Substitutions in a nanobody against a mycobacterial STAS domain protein

The target was a STAS domain-containing protein from Mycobacteriaceae, with the sequence: MPTISVARRTTTAAHDHVRAQFDTQWLWPATAVVNVHGELDASNAAELSENGTQHARPSGQLVLDMTAVRFFGACCFACLHTINVRCAGANIDWVLIPGGAVSRVLRICDPEGTLPVSTDLPAALTQLRSQPRQLELVDLDR

The starting nanobody, numbered sequentially like the target, was: QVQLVESGGGLVQAGGSLRLSCAASGSTISNYIVGWYRQAPGKQRELVAAINALGETRYADSVKGRFTLSRDNAKNTVYLQMNSLKPEDTAVYYCNVYGYGDYWGQGTQVTVSS

Folding the sequences together gives this model.
Amino acid sequence: MPTISVARRTTTAAHDHVRAQFDTQWLWPATAVVNVHGELDASNAAELSENGTQHARPSGQLVLDMTAVRFFGACCFACLHTINVRCAGANIDWVLIPGGAVSRVLRICDPEGTLPVSTDLPAALTQLRSQPRQLELVDLDR
Amino acid sequence: QVQLVESGGGLVQAGGSLRLSCAASGSTISNYIVGWYRQAPGKQRELVAAINALGETRYADSVKGRFTLSRDNAKNTVYLQMNSLKPEDTAVYYCNVYGYGDYWGQGTQVTVSS
Repeated sequence: MPTISVARRTTTAAHDHVRAQFDTQWLWPATAVVNVHGELDASNAAELSENGTQHARPSGQLVLDMTAVRFFGACCFACLHTINVRCAGANIDWVLIPGGAVSRVLRICDPEGTLPVSTDLPAALTQLRSQPRQLELVDLDR
Repeated sequence: QVQLVESGGGLVQAGGSLRLSCAASGSTISNYIVGWYRQAPGKQRELVAAINALGETRYADSVKGRFTLSRDNAKNTVYLQMNSLKPEDTAVYYCNVYGYGDYWGQGTQVTVSS
């Protein structure tokens, strides 16, 4: 008779079997904050690059807030680079808020600080809003 | 599937005040942009005010300084405080969430008499 111990090891922290969760807050139609929660490693790394940019709009603004990430495998750094390339290609101004787990990896993998990083959401928005592409009320009609 | 219910409309004298409510059920509304729109008879629906996930607000020029948006996350509700009302503010008022198709309810009638 198979033991329940295998099921216990596959259920990490959430009863819905999701190890990483992505939540988007809309500041304006072309400006989004993607909040990342939980754990990222090689087995789910692709979810970061896909969900991190899913709601980002061309010529828009994106904040990727990873302060609630409890575990970030070094292999997931490639996904941050992928996000950086996608944003550059779509003319998206973006900022990463890494938090503790992600910062440890960045110190190793991005020692020269090539990714656009900020410490918190107010700082990230200040950095982004120095751009001339401030949203107007008319954008809500499209 | 978010359901939005507008309330708080009525008949008011020019210079008076009303507070409209947009109560949401289903998903958490605070992650989205919520807009208040109005439509007068024979006119197109127009955006009046919007509030985003950070609580930042923007207003149509015709209502700036008179209308104030706010949000109560515990009640999943957005409010439009309308002060110094004018006869030209008479309309049916609707709320909607950016990115959720064209689902418009009955709205709430605001009538401002001179």

Nothing here was measured, and every structure and outcome is a computed prediction.

The first mutant carried glycine in place of Tyr32 in CDR1 and arginine in place of Tyr98 in CDR3. It ranked far better than the starting design and became the baseline. Tyr32 had rested against target Trp26, which glycine only grazed. Arg98 gave up the tyrosine's hydrogen bond to target Arg57 and lay beside target Arg142, despite their like charges. The nanobody shifted, and its Tyr100 gained packing and a hydrogen bond at target Thr24. Removing bulk at position 32 may have allowed this new seating, though neither substitution was tested alone.

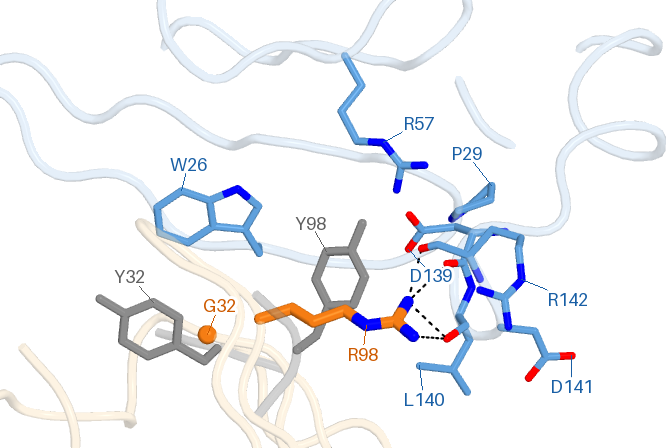
Glycine in place of Tyr32 and arginine in place of Tyr98 near target Trp26, Arg57 and Arg142, with old side chains gray, new ones orange and target residues blue. Throughout, dashed lines are the polar contacts of just the one model drawn; some don't hold up in repeat predictions, and the text doesn't count them.

With isoleucine in place of Glu56 and asparagine in place of Arg58, both in CDR2, the next mutant was far less likely to bind, by the model. Glu56 had formed a salt bridge with Arg129 on a target helix, Arg58 had touched target Leu140, and both had leaned on target Trp28. No reliable complex emerged, perhaps because two long, charged side chains were lost together.

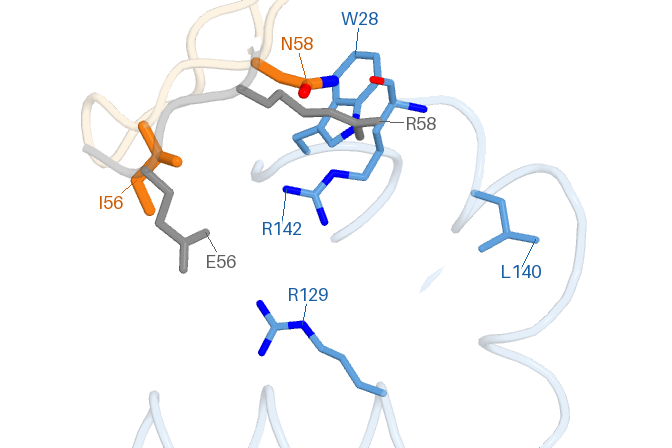
Isoleucine in place of Glu56 and asparagine in place of Arg58, with target Trp28, Arg129 and Leu140.

Serine in place of Ala53 in CDR2, together with aspartate in place of Arg98, was predicted to weaken binding. Ser53 stayed against target Gln25 and hydrogen-bonded to the backbone of target Trp26, much as alanine had. Asp98 exchanged the like-charge contact for a salt bridge to target Arg57, while binder Glu56 lost its bridge to Arg129. An attractive new charge pair was evidently not enough to improve the whole interface.

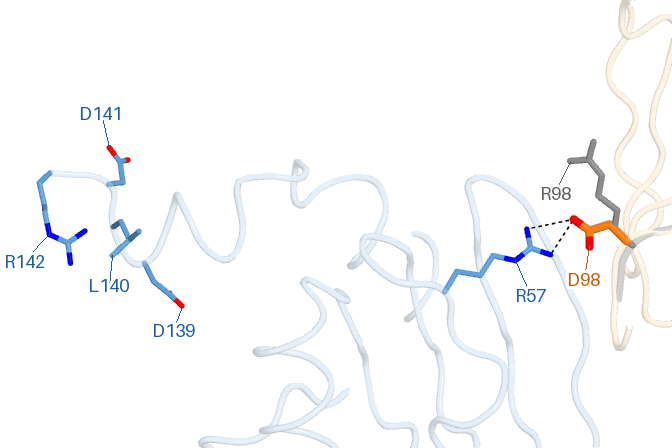
Aspartate in place of Arg98, with target Arg57 and Arg142.

When tyrosine was put back in place of Gly32, with proline in place of Ile33, the modelled interaction got much weaker. Tyr32 again lay on target Trp26. Ile33 had spanned Trp26, Leu27 and Trp28 of a target strand, whereas proline missed Leu27 and touched Leu140. Binder Tyr100 lost its hold on target Thr24, consistent with a large residue at 32 hindering that contact, although the proline could also have been responsible.

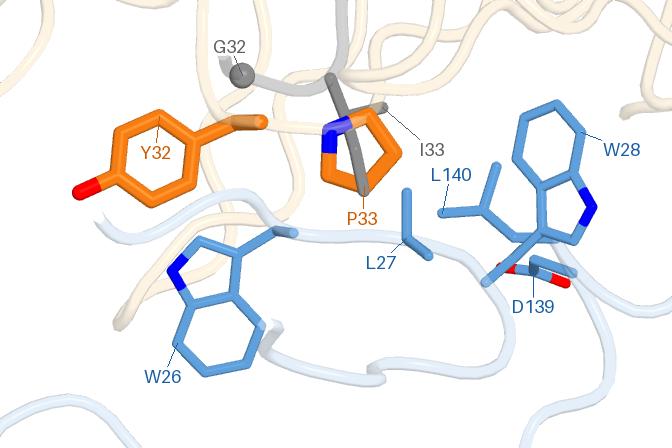
Tyrosine in place of Gly32 and proline in place of Ile33, with target Trp26, Leu27, Trp28 and Leu140.

A mutant with asparagine in place of Gly32 and tyrosine in place of Arg98 ranked far worse. Like glycine, Asn32 scarcely reached target Trp26. Tyr98 lay against target Arg57 without a hydrogen bond, and binder Tyr100 came away from Trp26. Since asparagine added no useful contact, it may have disturbed the shape of CDR1, where glycine permits unusual backbone angles.

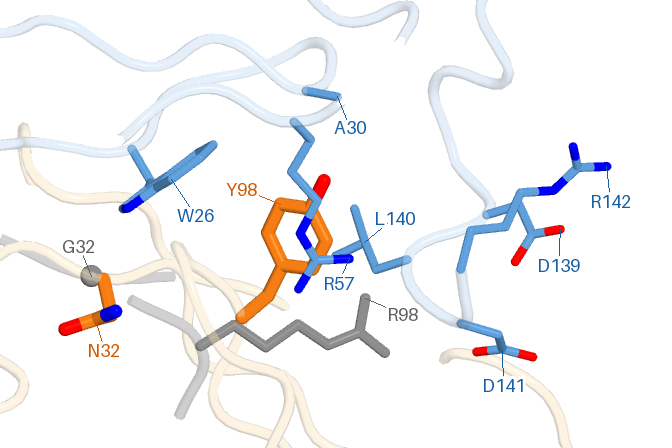
Asparagine in place of Gly32 and tyrosine in place of Arg98, with target Trp26, Arg57 and Arg142.

Threonine in place of Asn31 in CDR1 and threonine in place of Ile51 in CDR2 were together predicted to diminish binding. Thr31 preserved the packing on target Gln25 and the main-chain hydrogen bond to target Trp26. Position 51 remained at the fringe of target Trp28, but neighbouring binder Ala50 lost contact with that ring. Isoleucine at 51 usually faces the nanobody's core, so a smaller, polar residue may have supported CDR2 less well.

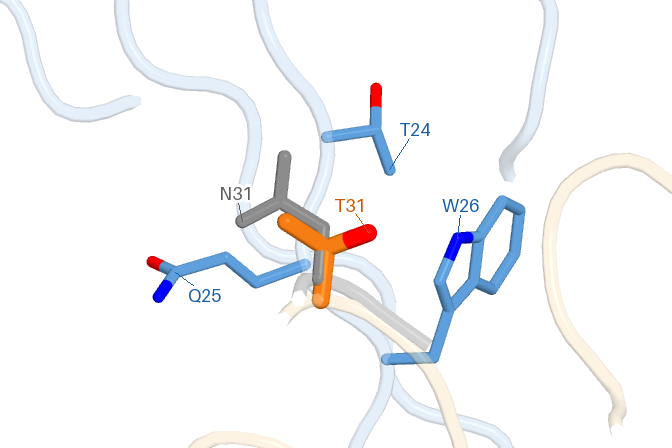
Threonine in place of Asn31, with target Thr24, Gln25 and Trp26.

Lysine in place of Arg58, combined with tyrosine in place of Arg98, was predicted to strengthen binding, and this mutant became the baseline. Lys58 kept the contact with target Trp28 and formed a salt bridge with target Asp141. Tyr98 packed against target Trp26, Arg57 and Arg142 and hydrogen-bonded to Arg57. In the shifted complex, Arg142 also met binder Ile33, Asn96 and Asp102, the last through a salt bridge. Removing a positive charge beside Arg142 plausibly let it settle there. The same tyrosine had fared poorly alongside Asn32 and Arg58, so its value appeared to depend on its partners.

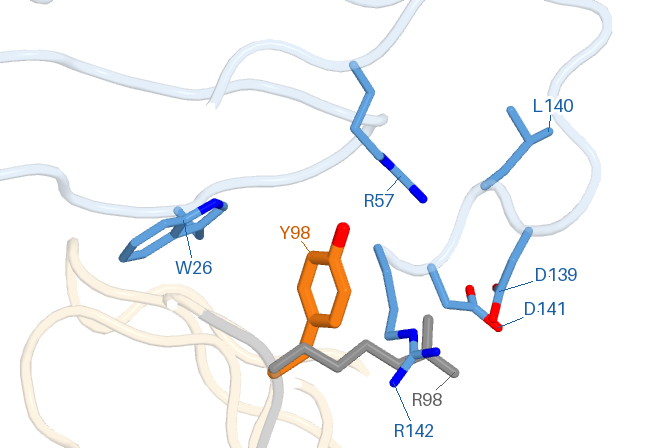
Tyrosine in place of Arg98, with target Trp26, Arg57, Asp141 and Arg142.

The modelled interaction got weaker with tyrosine in place of Asn31 and leucine in place of Glu56. Tyr31 retained the main-chain bond to target Trp26, but its packing moved from Gln25 to Trp26. Glu56 had only brushed target Trp28 and Arg129 in this baseline, and leucine found no stable partner. The nanobody slid toward contacts with target Pro29 and Leu140, losing those of its Ile33 with Arg142, Leu47 with Asp141 and Ala50 with Trp28.

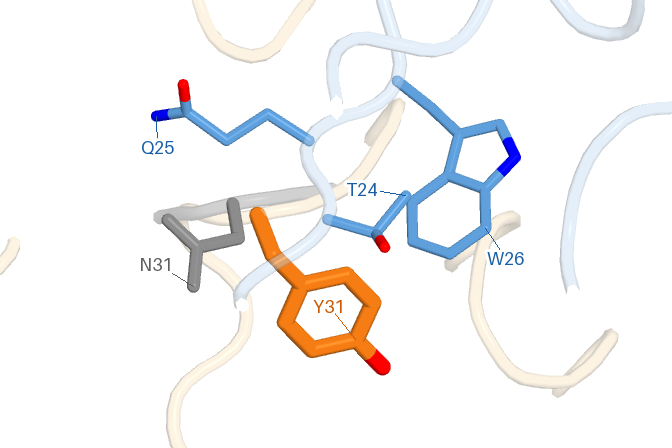
Tyrosine in place of Asn31, with target Thr24, Gln25 and Trp26.

Tyrosine in place of Glu56 and phenylalanine in place of Tyr100 gave a mutant that ranked far worse. Tyr56 made only glancing contact with target Trp28. Phe100 still lay on target Thr24 and His55, but without a hydroxyl it lost the hydrogen bond to the Thr24 backbone. Both it and binder Tyr98 left target Trp26. The hydroxyl may have anchored CDR3, though the change at 56 could have shared in the loss.

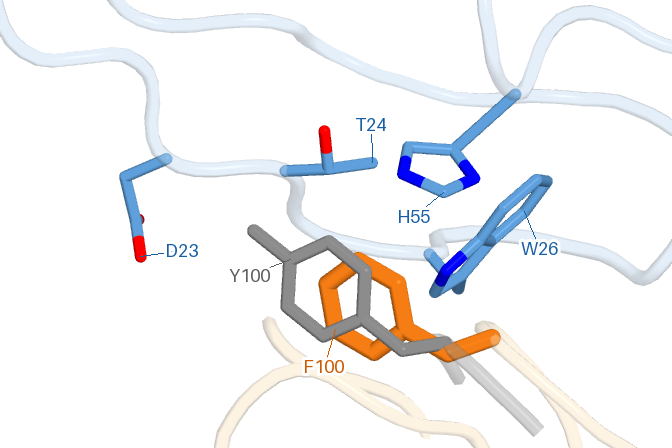
Phenylalanine in place of Tyr100, with target Thr24, Trp26 and His55.

Phenylalanine in place of Ile51, paired with valine in place of Lys58, was predicted to diminish binding sharply. The model could not place this mutant with confidence. Valine is short and uncharged, so it could not have reproduced the lysine's salt bridge to target Asp141, and the larger ring at 51 may have crowded the base of CDR2.

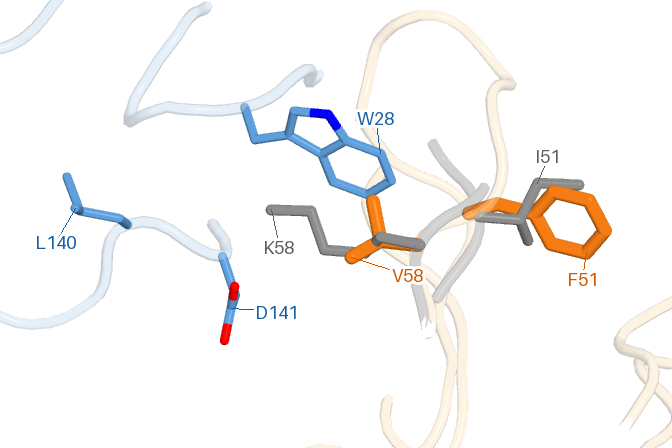
Phenylalanine in place of Ile51 and valine in place of Lys58, laid onto the baseline's pose, with target Trp28, Leu140 and Asp141.

By the model, arginine in place of Ala53 and glutamate in place of Asp102 left the nanobody much less likely to bind. Its position on the target became uncertain. Ala53 had sat against target Gln25 with its main chain bonded to Trp26, a close approach that probably left little room for arginine. Glutamate kept the charge that had paired with target Arg142, but its extra length may have spoiled the geometry.

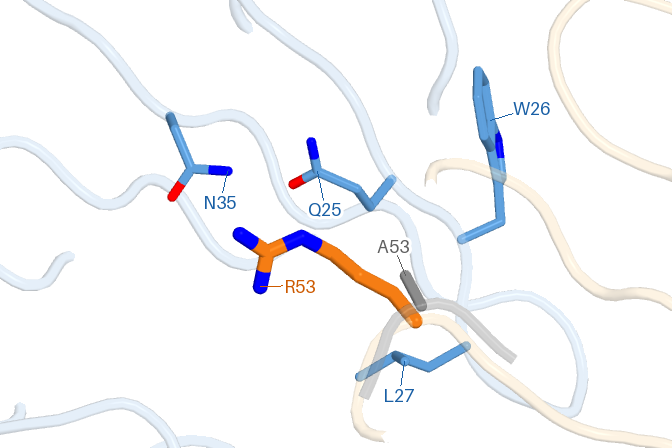
Arginine in place of Ala53, with target Gln25, Trp26 and Leu27.

Another CDR2 mutant had methionine in place of Ala50 and leucine in place of Asn52, and it ranked far worse. Both original residues had fitted against target Trp28, with Asn52 also touching Leu27. No dependable arrangement was found for the mutant. Although hydrophobic side chains might seem suited to this patch, the space may already have been filled.

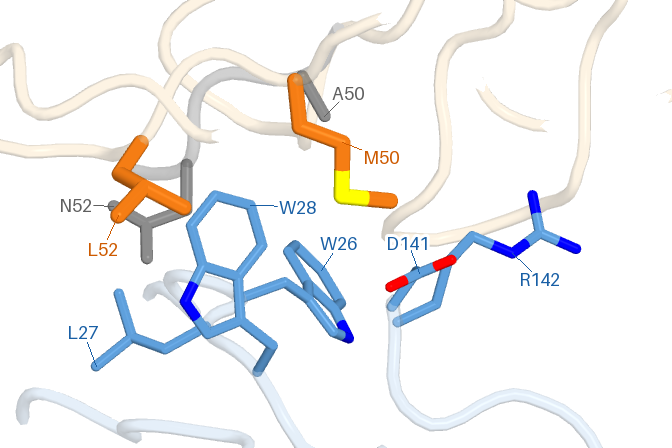
Methionine in place of Ala50 and leucine in place of Asn52, laid onto the baseline's pose, with target Trp26, Leu27 and Trp28.

Isoleucine in place of Glu56 with tryptophan in place of Tyr100 was predicted to weaken binding greatly. Ile56 had no lasting contact with the target. Trp100 touched target Trp26 but lost the tyrosine's contacts with Thr24 and His55, and the nanobody shifted, giving up packing on target Asp141 and Arg142. Like phenylalanine, tryptophan failed to reproduce the hydrogen bond to Thr24, suggesting that an aromatic ring alone was insufficient.

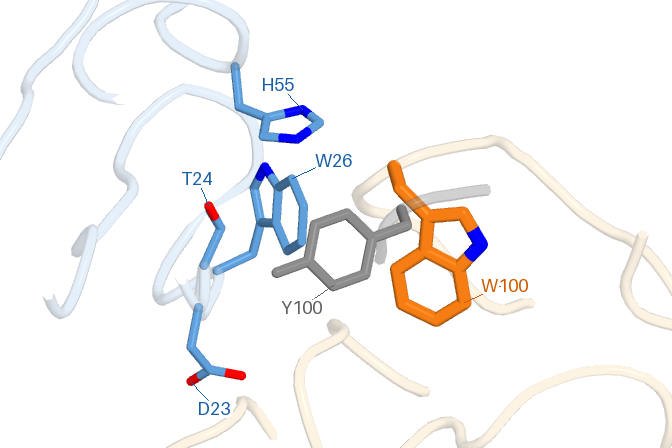
Tryptophan in place of Tyr100, with target Thr24, Trp26 and His55.

With proline in place of both Ile33 and Ala53, the modelled interaction got far weaker. The mutant had no well-defined position on the target. Ile33 had covered target Trp26, Leu27, Trp28 and Arg142, and Ala53 had paired with the backbone of Trp26. Proline constrains the main chain and lacks an amide hydrogen, so it may have distorted both loops where they met the target strand.

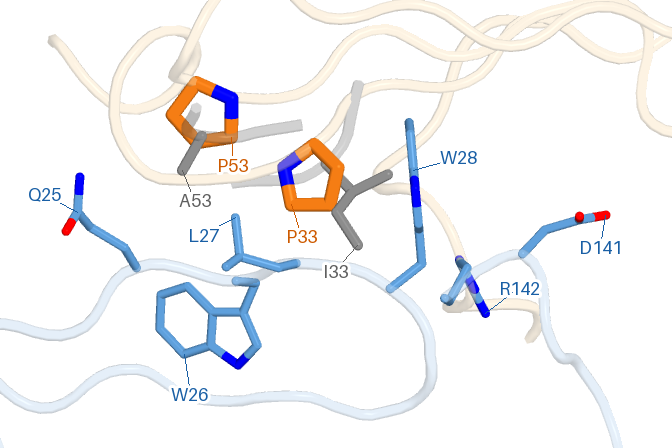
Prolines in place of Ile33 and Ala53, laid onto the baseline's pose, with target Gln25, Trp26, Leu27, Trp28 and Arg142.

The mutant bearing threonine in place of Glu56 and leucine in place of Gly99 was far less likely to bind, by the model. Thr56 made no consistent contact, and Leu99 in CDR3 only skimmed target Trp26, as glycine had. The nanobody moved, gaining hydrogen bonds from its Asn31 to target Asp23 and Thr24, while its Ala50 and Lys58 left target Trp28 and its Ile33 left Arg142. The substituted residues' own contacts did not explain so large a loss.

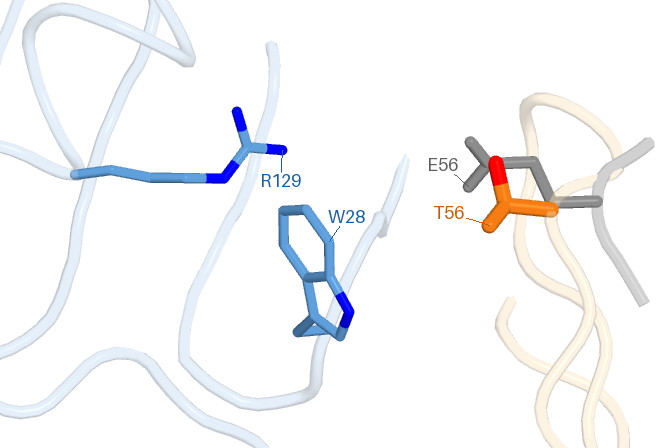
Threonine in place of Glu56, with target Trp28 and Arg129.

Serine in place of Gly32 and histidine in place of Tyr98 left predicted binding essentially unchanged, and the baseline was retained. Ser32 hardly touched target Trp26. His98 kept the packing on target Arg142 but lost the tyrosine's contacts with Trp26 and Arg57. This suggested that a small side chain was tolerable at 32 and that the hydrogen bond to Arg57 was dispensable.

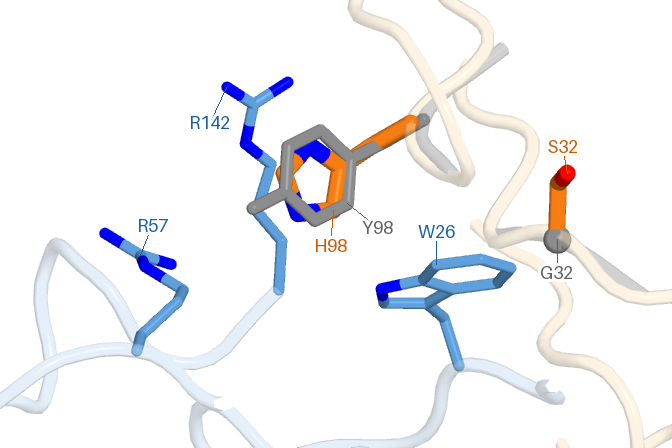
Serine in place of Gly32 and histidine in place of Tyr98, with target Trp26, Arg57 and Arg142.

The best design overall came from the seventh mutant, and it ranked far better than the start, with a confidently modelled interface. Because position 98 had returned to tyrosine, its only net substitutions were glycine in place of Tyr32 and lysine in place of Arg58. Its sequence was: QVQLVESGGGLVQAGGSLRLSCAASGSTISNGIVGWYRQAPGKQRELVAAINALGETKYADSVKGRFTLSRDNAKNTVYLQMNSLKPEDTAVYYCNVYGYGDYWGQGTQVTVSS

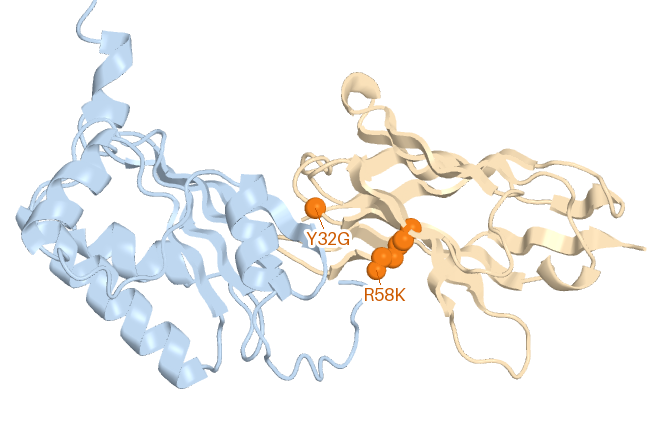
The whole final complex, with the target pale blue, the nanobody pale orange and the side chains that differ from the start as orange spheres.

The predictions favored a binder that gripped the target's strand from Thr24 to Trp28 together with its terminal Asp141 and Arg142. Along the strand, binder Asn31 and Ala53 supplied main-chain hydrogen bonds to Trp26, hydrophobic Ile33 and Leu54 supplied packing, and compact Ala50 and Asn52 fitted against Trp28. Binder Tyr100 offered both a ring and a hydroxyl to Thr24. At the target's end, the preferred partners were lysine at 58 for Asp141, and aspartate at 102 with Asn96 for Arg142, helped by a neutral ring such as tyrosine or histidine at 98. Position 32 did best with glycine or serine.

The predictions disfavored proline at 33 or 53, added bulk at 32, 50, 53 or 99, short uncharged residues at 58, and replacement of Asn31, Ile51, Asn52 or Tyr100. Every mutant lacking Glu56 also ranked worse, although that residue made little contact in the final complex. Since all substitutions were tried in pairs, these single-position preferences remained inferences.